# Substitutions in a minibinder against a Thiothrix HPt domain-containing protein

Target, an HPt domain-containing protein from Thiothrix (possibly one domain of it): MTAHSPINATTYAELQEIMADEFAEIIDFFITDTESSLKLLQHCVDTQDSAQVGTICHKLKSSSKIIGAFELAEFTRLLEDYKDHQNQTAAALHISQMREEFSRVLTWLKQQPAIA

Starting minibinder, 94 residues: MKTIKENKKEALALIEALVEKFKTYEEVKAEVVLAEKDGKPAVDLRVKIDEPFVNFIAQKFGKQIGKLFLKGDLERVKKVLRLLEEMIDDAVEN

Structure prediction before any mutation:
């Protein structure tokens, strides 16, 4: 398997199997919610609101894990630490990593039958 | 070797145990409502949490558990309950 799959295929397939006809709506909600959250995250990093960054990341980490986006969840966990260290350079790096990884996730999701 | 009736009894017990666990979390509201659908025992599992995505998924899991309970599909009820528990625990603790 490629080292670059942004979604764990087993986790994704299990969720898809269990949720059946509800699955497409779950994925649509994830995409919309993550897009909105990334915009808010960028604003909070720009204004150095480290507490709010932590709150948003806590939620995004959970949603990423649910669909099997474990690399996105890991970058989200790293950005979450901004609430503790307040390192602006690290936060800028981690939100960039999150945006890049979410782009990979979105591309992958669009290639799946349940989304097309 | 279990019958559908036996499966439903075991499934309900597992659902009730998870609801009691979730009730210990201040962030979570959970209940199971016994119901009837087409003359057969049914359940309505309701889990709410103040995180939009997690709450949306929890509602979908509850709906799916209801469908699986009607069929007496104990193994798939267990799978959905496991995922629901992991999701809620992670959301509350992290």
């Amino acid at each position: 398997m490629t080292a670059h799959s942004p979604i764990n295929a087993t986790t994704y397939a299990e969720l898809q199997e269990i949720m059946a006809d509800e699955f497409a709506e779950i994925i649509d909600f994830f995409i919309t919610d993550t897009e909105s959250s990334l915009k808010l995250l960028q604003h909070c990093v720009d204004t150095q609101d480290s507490a709010q960054v932590g709150t948003i990341c806590h939620k995004l980490k959970s949603s990423s894990k649910i669909i099997g986006a474990f690399e996105l969840a890991e970058f989200t966990r790293l950005l979450e630490d901004y609430k503790d260290h307040q390192n602006q350079t690290a936060a800028a790096l981690h939100i960039s990593q999150m945006r890049e990884e979410f782009s990979r996730v979105l591309t992958w999701l669009k290639q799946q039958p349940a989304i097309a | 070797m279990k019958t559908i009736k036996e499966n439903k009894k075991e499934a309900l017990a597992l659902i009730e145990a998870l609801v009691e666990k979730f009730k210990t979390y201040e962030e979570v509201k959970a209940e199971v409502v016994l119901a009837e659908k087409d003359g057969k025992p049914a359940v309505d599992l309701r889990v709410k949490i103040d995180e939009p995505f997690v709450n949306f998924i929890a509602q979908k899991f509850g709906k799916q558990i209801g469908k699986l309970f009607l069929k007496g599909d104990l193994e798939r009820v267990k799978k959905v309950l496991r995922l629901l528990e992991e999701m809620i625990d992670d959301a509350v603790e992290n």

The target site is almost entirely helical. It has a hydrophobic surface (L15, I18, M19, I26, F29, F30, I66), several acidic residues (E14, E17, E22, E25) and a polar stretch (H58, K59, S62, S63, K65). The binder meets it mainly with helices 2 and 3.

All structures and binding outcomes here are predicted, not measured. Substitutions are always in the binder, and each variant is compared with the template, meaning the best design so far.

## F53W, F61R and N94E

In helix 2, F53 lies against target F29, F30, S63 and I66, and F61 against target L15 and M19. The terminal N94 contacts target H58. Replacing all three is predicted to be severely damaging, and the starting design remains the template. The binder can no longer be placed reliably, so the cause is uncertain, though a bulkier ring or a charge on hydrophobic surface could be responsible.

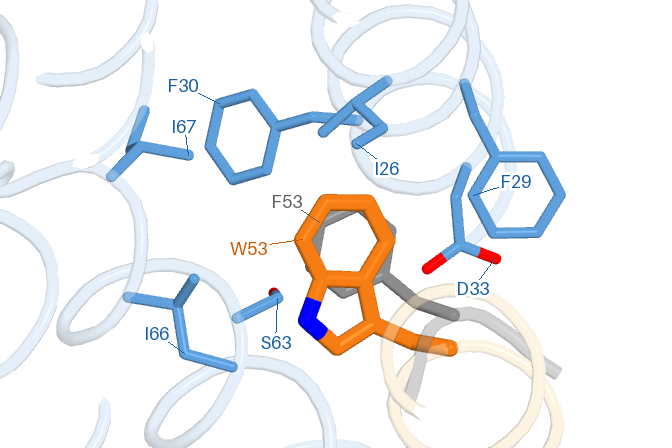
F53W, with the old side chain gray, the new one orange and target residues, including F29, F30 and I66, blue. These views use one predicted model apiece and draw its polar contacts as dashes; the text goes by what most predictions agree on, which may be fewer bonds.

## Q64T, R76H and N94E

Q64 touches target I18 and M19 and hydrogen-bonds to the I18 backbone, R76 grazes target E17, and N94 meets target H58. The variant scores level with the template and is set aside. T64 keeps only target M19, H76 stays peripheral and E94 disengages. A new backbone hydrogen bond between binder E93 and target H58 may offset the losses.

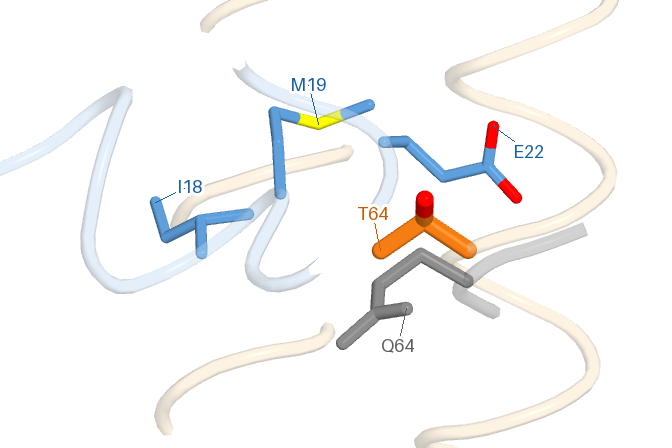
Q64T beside target I18, M19 and E22.

## L68Y and K79T

L68, in helix 2, has no lasting contact with the target, while K79, in helix 3, only brushes target E14 and I18. This variant is predicted to bind far better and becomes the template.

Y68 rests on target I18 and hydrogen-bonds to its backbone, and T79 settles against target E14 and I18. Enclosing that isoleucine probably outweighs the lost salt bridge between binder K67 and target D21, although neither substitution can be credited alone.

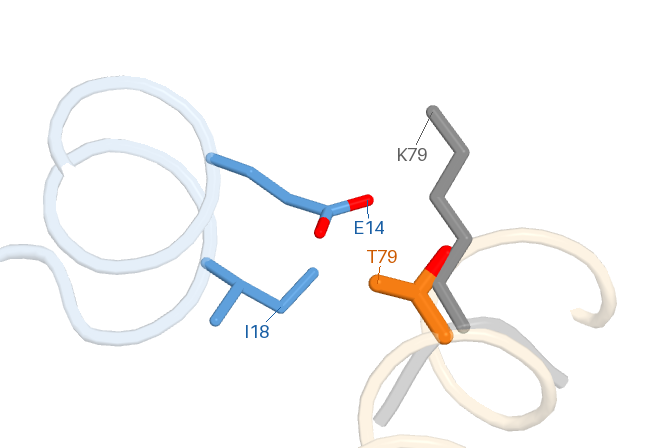
K79T with target E14 and I18.

## F53M, M87F and E93Y

F53 occupies the patch around target F29 and F30, M87 touches target I66, and E93 makes the backbone hydrogen bond with target H58. These substitutions are predicted to be tolerated, without benefit, and are not kept. M53 retains both target phenylalanines, F87 spans target S62 and I66, and Y93 loses the hydrogen bond. Flexible, nonpolar methionine seems an adequate stand-in for the ring at 53.

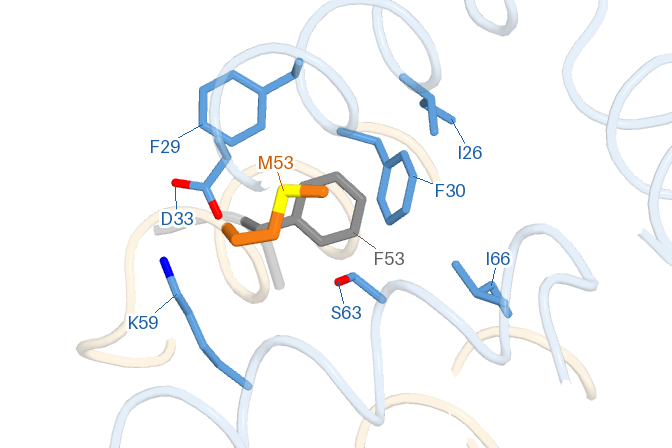
F53M among target residues including F29, F30, D33 and S63.

## Q59E

Q59 sits in helix 2 without steadily touching the target. Making it acidic leaves predicted binding about the same, so the template stays. E59 makes no lasting contact either, which probably explains why its charge matters little.

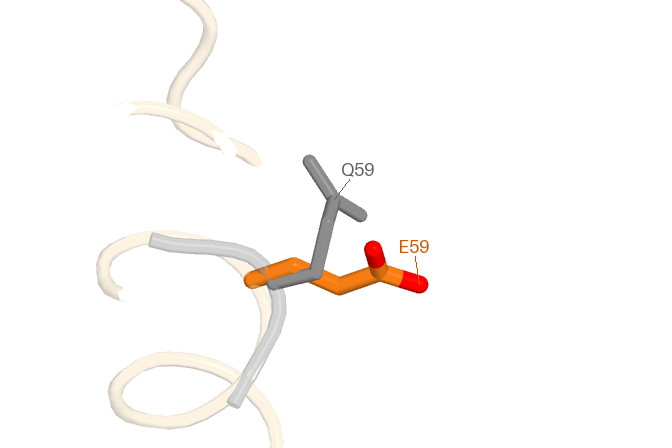
Q59E, with no target residue near enough to draw.

## V80G

V80, in helix 3, presses against target I18. Removing its side chain is predicted to be advantageous, and G80 is carried forward.

Glycine hardly reaches target I18, but binder F61 now does, while binder I57 gains target I66 and binder E51 hydrogen-bonds to target H58. Some contacts go, including the hydrogen bond from binder D90 to target S62. Glycine usually costs helix stability, so the gain may come from giving the helices room to seat differently.

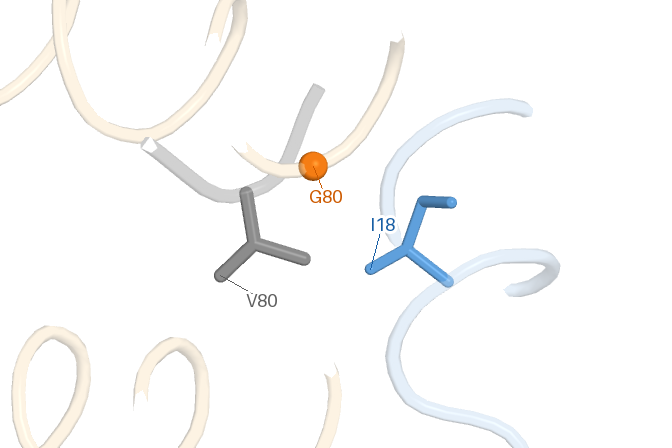
V80G next to target I18.

## E51L, K60H and G80W

Loop residue E51 hydrogen-bonds to target H58 and S62, K60 forms salt bridges with target E22 and E25, and G80 skims target I18. The variant underperforms in silico and is dropped. The binder shifts, with L51 against target K59 and S62, H60 hydrogen-bonded to target E22 and the I18 backbone, and W80 on target I18. Tryptophan plausibly overfills the space that glycine opens, though the other substitutions may contribute.

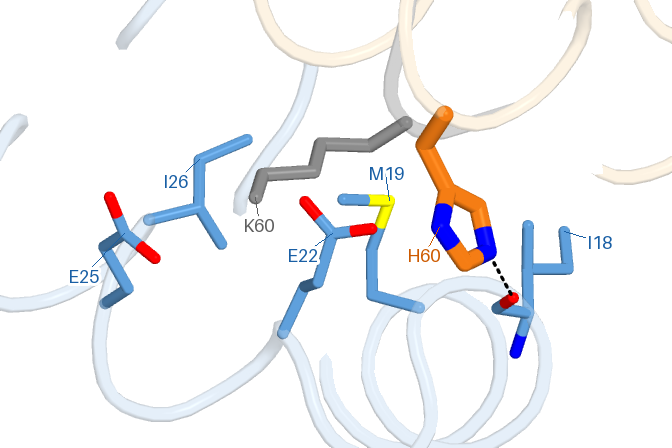
K60H with target I18, M19, E22, E25 and I26.

## L34E, E51M and D90N

L34 belongs to strand 1 and has no steady target contact. E51 bonds to target H58 and S62, and D90 pairs with target K65. Together the substitutions are predicted to destabilize the complex greatly, leaving the template as it is.

M51 lies against target H58 and K59, N90 loses the salt bridge, and E34 stays off the interface. These modest changes hardly explain so large a drop. A charge replacing the strand leucine may disturb the binder's own fold.

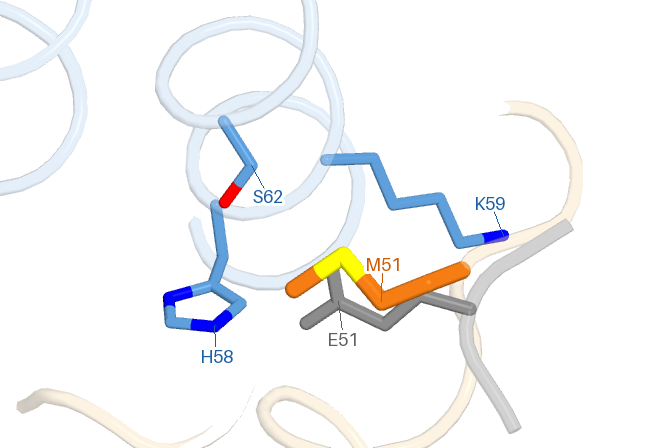
E51M near target H58, K59 and S62.

## F61M, K67R and L83I

F61 covers target I18 and M19, K67 just reaches target A20 and D21, and L83 leans on target E14. The result is neutral in silico, and the template is retained. M61 keeps the same partners, R67 forms a salt bridge with target D21, and I83 adds target I18. Binder Q64 loses some of its hold on target I18 and M19, perhaps cancelling those gains.

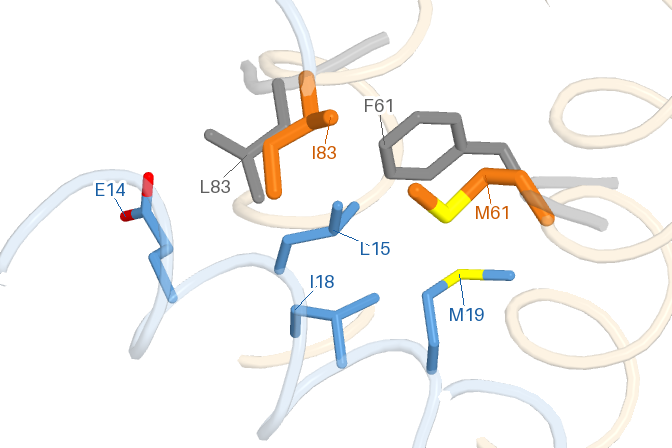
L83I and F61M facing target E14, L15, I18 and M19.

## E51K, K60M and L83V

In the template, E51 bonds to target H58 and S62, K60 pairs with target E22 and E25, and L83 contacts target E14. Predicted binding is worse with these replacements, so they are discarded. K51 keeps only the bond to target S62, M60 cannot form salt bridges, and V83 nearly loses target E14. A positive charge near target K59 may add to the combined cost.

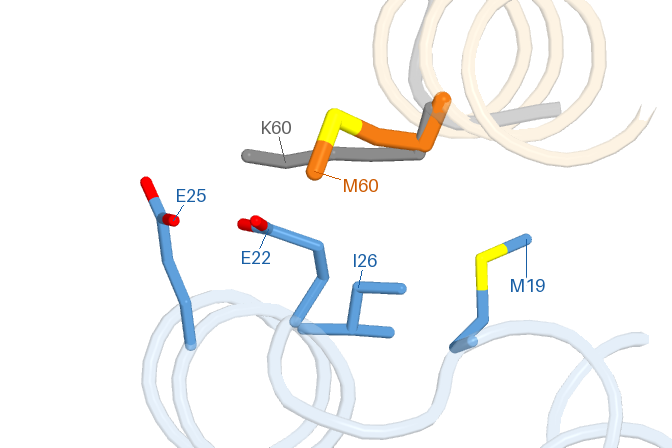
K60M alongside target M19, E22, E25 and I26.

## I57V, M87A and D90N

I57, in helix 2, touches target I26 and I66. From helix 3, M87 also meets target I66 and D90 forms a salt bridge with target K65. This variant outperforms the template in silico and replaces it.

V57 and A87 keep their partners with less bulk, and N90 rests on target K65 without the charge pair. Binder F53, V54 and F61 gain target I26, I66 and L15, respectively. Smaller side chains may let the surfaces fit more closely, but the individual contributions are unresolved.

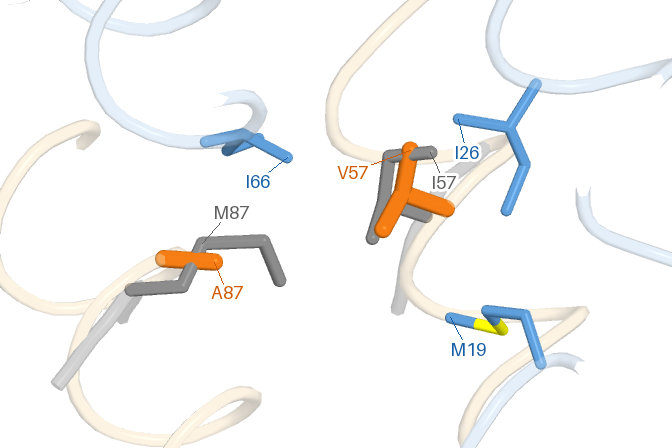
I57V and M87A with target M19, I26 and I66.

## V57D, F61H and E93Q

V57 contacts target I26 and I66, F61 covers target L15, I18 and M19, and E93 has its backbone bond with target H58. The set is predicted to be tolerated but is not adopted. D57 keeps only target I66, H61 only target M19, and Q93 lets go. New contacts from binder P52 to target F29 and binder L83 to target I18 only partly explain why such polar replacements cost so little.

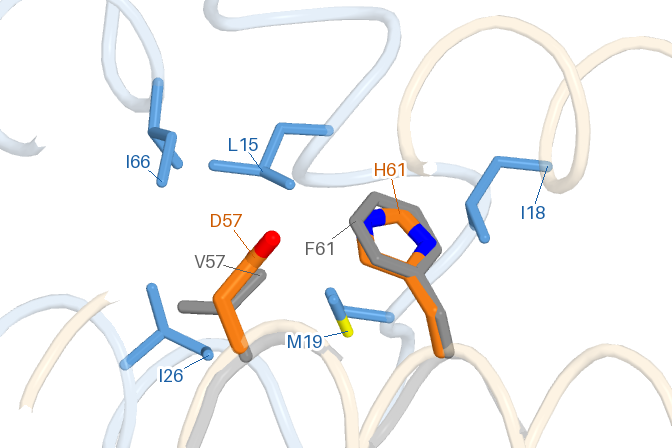
V57D and F61H near target L15, I18, M19, I26 and I66.

## K60L, A91H and N94T

K60 lies across target M19, E22 and I26 and pairs with target E22 and E25, while A91 and N94 graze target H58. The variant scores alongside the template, which stays. L60 preserves the packing without salt bridges, H91 hydrogen-bonds to target H58 and S62, and T94 brushes target K61. Either lysine's hydrocarbon portion does much of the work at 60, or the new bonds compensate.

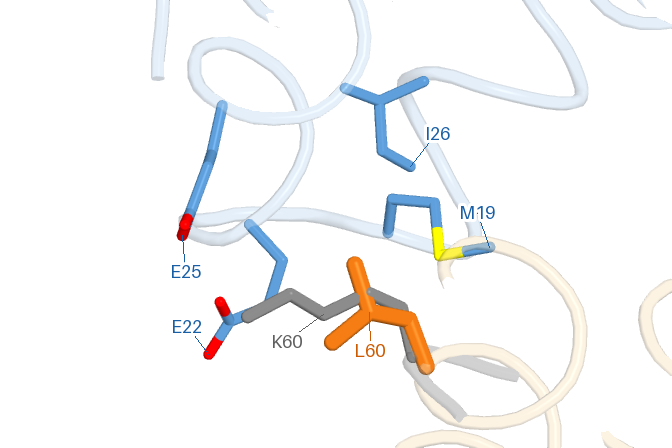
K60L with target M19, E22, E25 and I26.

## Q64W

Q64, in helix 2, now nestles against target I18 and M19 and hydrogen-bonds to the backbone of both. With tryptophan here, the design scores far below the template and is rejected.

W64 touches target E17 and I18 without those bonds. The salt bridges from binder K60 to target E25 and binder K63 to target E22 also disappear. Since threonine is tolerated in an earlier variant without a backbone bond, excess bulk is the likelier problem.

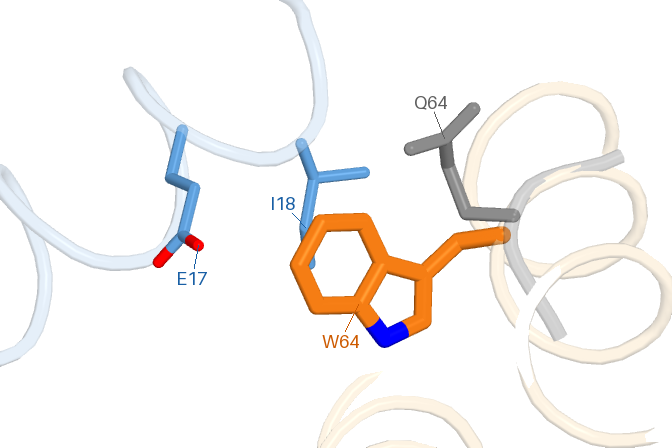
Q64W by target E17 and I18, with the old binder superimposed on the new pose.

## E51M and F61L

E51 rests against target K59, and F61 against target L15, I18 and M19. Predicted binding is essentially unchanged, and neither substitution is kept. M51 adds target H58, while L61 holds only target M19. Binder L83 picks up target L15 and I18, apparently covering for the missing ring.

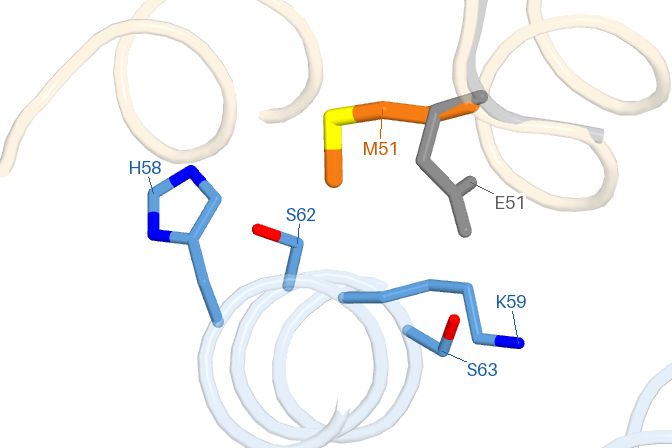
E51M beside target H58, K59, S62 and S63.

## E51D, Q64F and N90Y

E51 touches target K59, Q64 bonds to the backbone of target I18 and M19, and N90 lies on target K65. This combination is predicted to be damaging, so the template stands. D51 keeps its partner and Y90 adds target S62, but F64 retains only packing with target I18. Binder Y68 also loses a bond to the target E17 backbone. Given Q64W, the aromatic ring at 64 is the leading suspect.

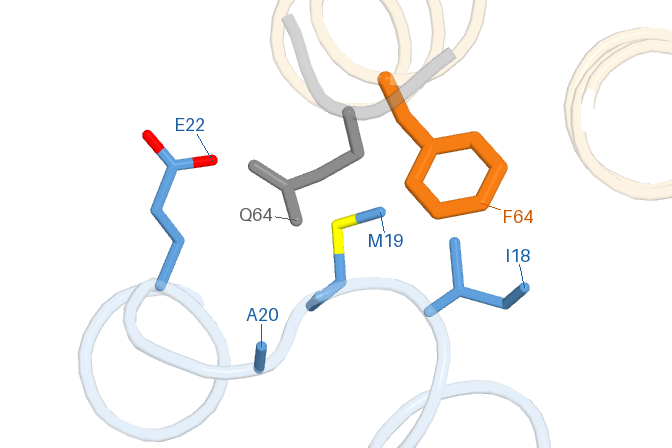
Q64F with target I18, M19, A20 and E22.

## V33S, E51M and V54T

V33, in strand 1, has no regular target partner, whereas E51 meets target K59 and V54 meets target I66. The variant performs on a par with the template in silico and is not taken forward. S33 stays off the interface, M51 adds target H58, and T54 keeps target I66 while hydrogen-bonding to target S62. Threonine's valine-like shape probably preserves the fit.

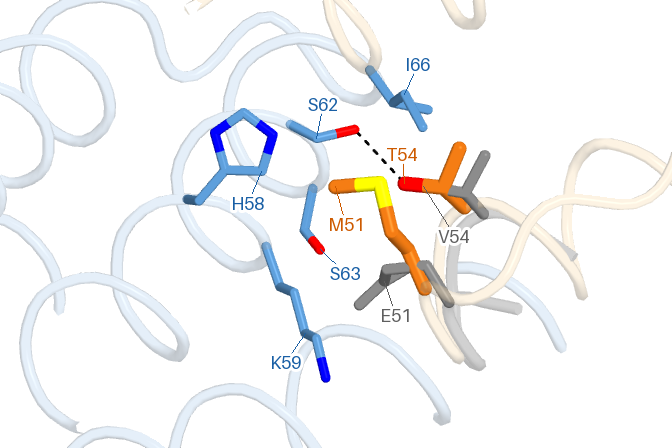
E51M and V54T near target H58, K59, S62, S63 and I66.

## The best design and what the target wants

The best design carries I57V, L68Y, K79T, V80G, M87A and D90N. It is predicted to bind far better than the start, with a confidently modelled interface.

Final sequence: MKTIKENKKEALALIEALVEKFKTYEEVKAEVVLAEKDGKPAVDLRVKIDEPFVNFVAQKFGKQIGKYFLKGDLERVKTGLRLLEEAIDNAVEN

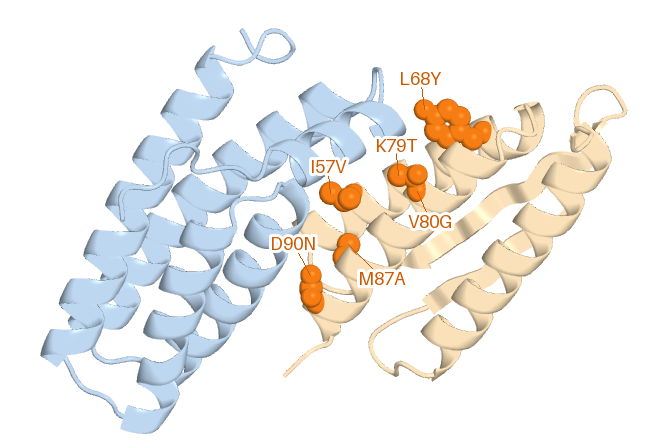
The final complex, with the target pale blue, the binder pale orange and side chains that differ from the start as orange spheres.

The predictions favor a nonpolar face on binder helix 2, where F53, V54, F56, V57 and F61 cover the target's hydrophobic surface. Within combined variants, 53 accepts methionine and 61 accepts methionine, leucine or histidine. Binder K60 and K63 complement the acids around target E22, although leucine can serve at 60.

Around target I18, the favored arrangement has binder Q64 and Y68 hydrogen-bonding to the target backbone, with compact T79 and G80 nearby and R76 and R82 pairing with target E17 and E14. Near target K65 and I66, the predictions prefer binder V57, A87 and N90 as a set.

They argue most clearly against an aromatic residue at binder position 64 and bulk at 80. With less certainty, because these occur only in combinations, they discourage F53W, F61R, E51K and L34E. The last is suspect because its companions, E51M and D90N, each appear in other variants without predicted harm.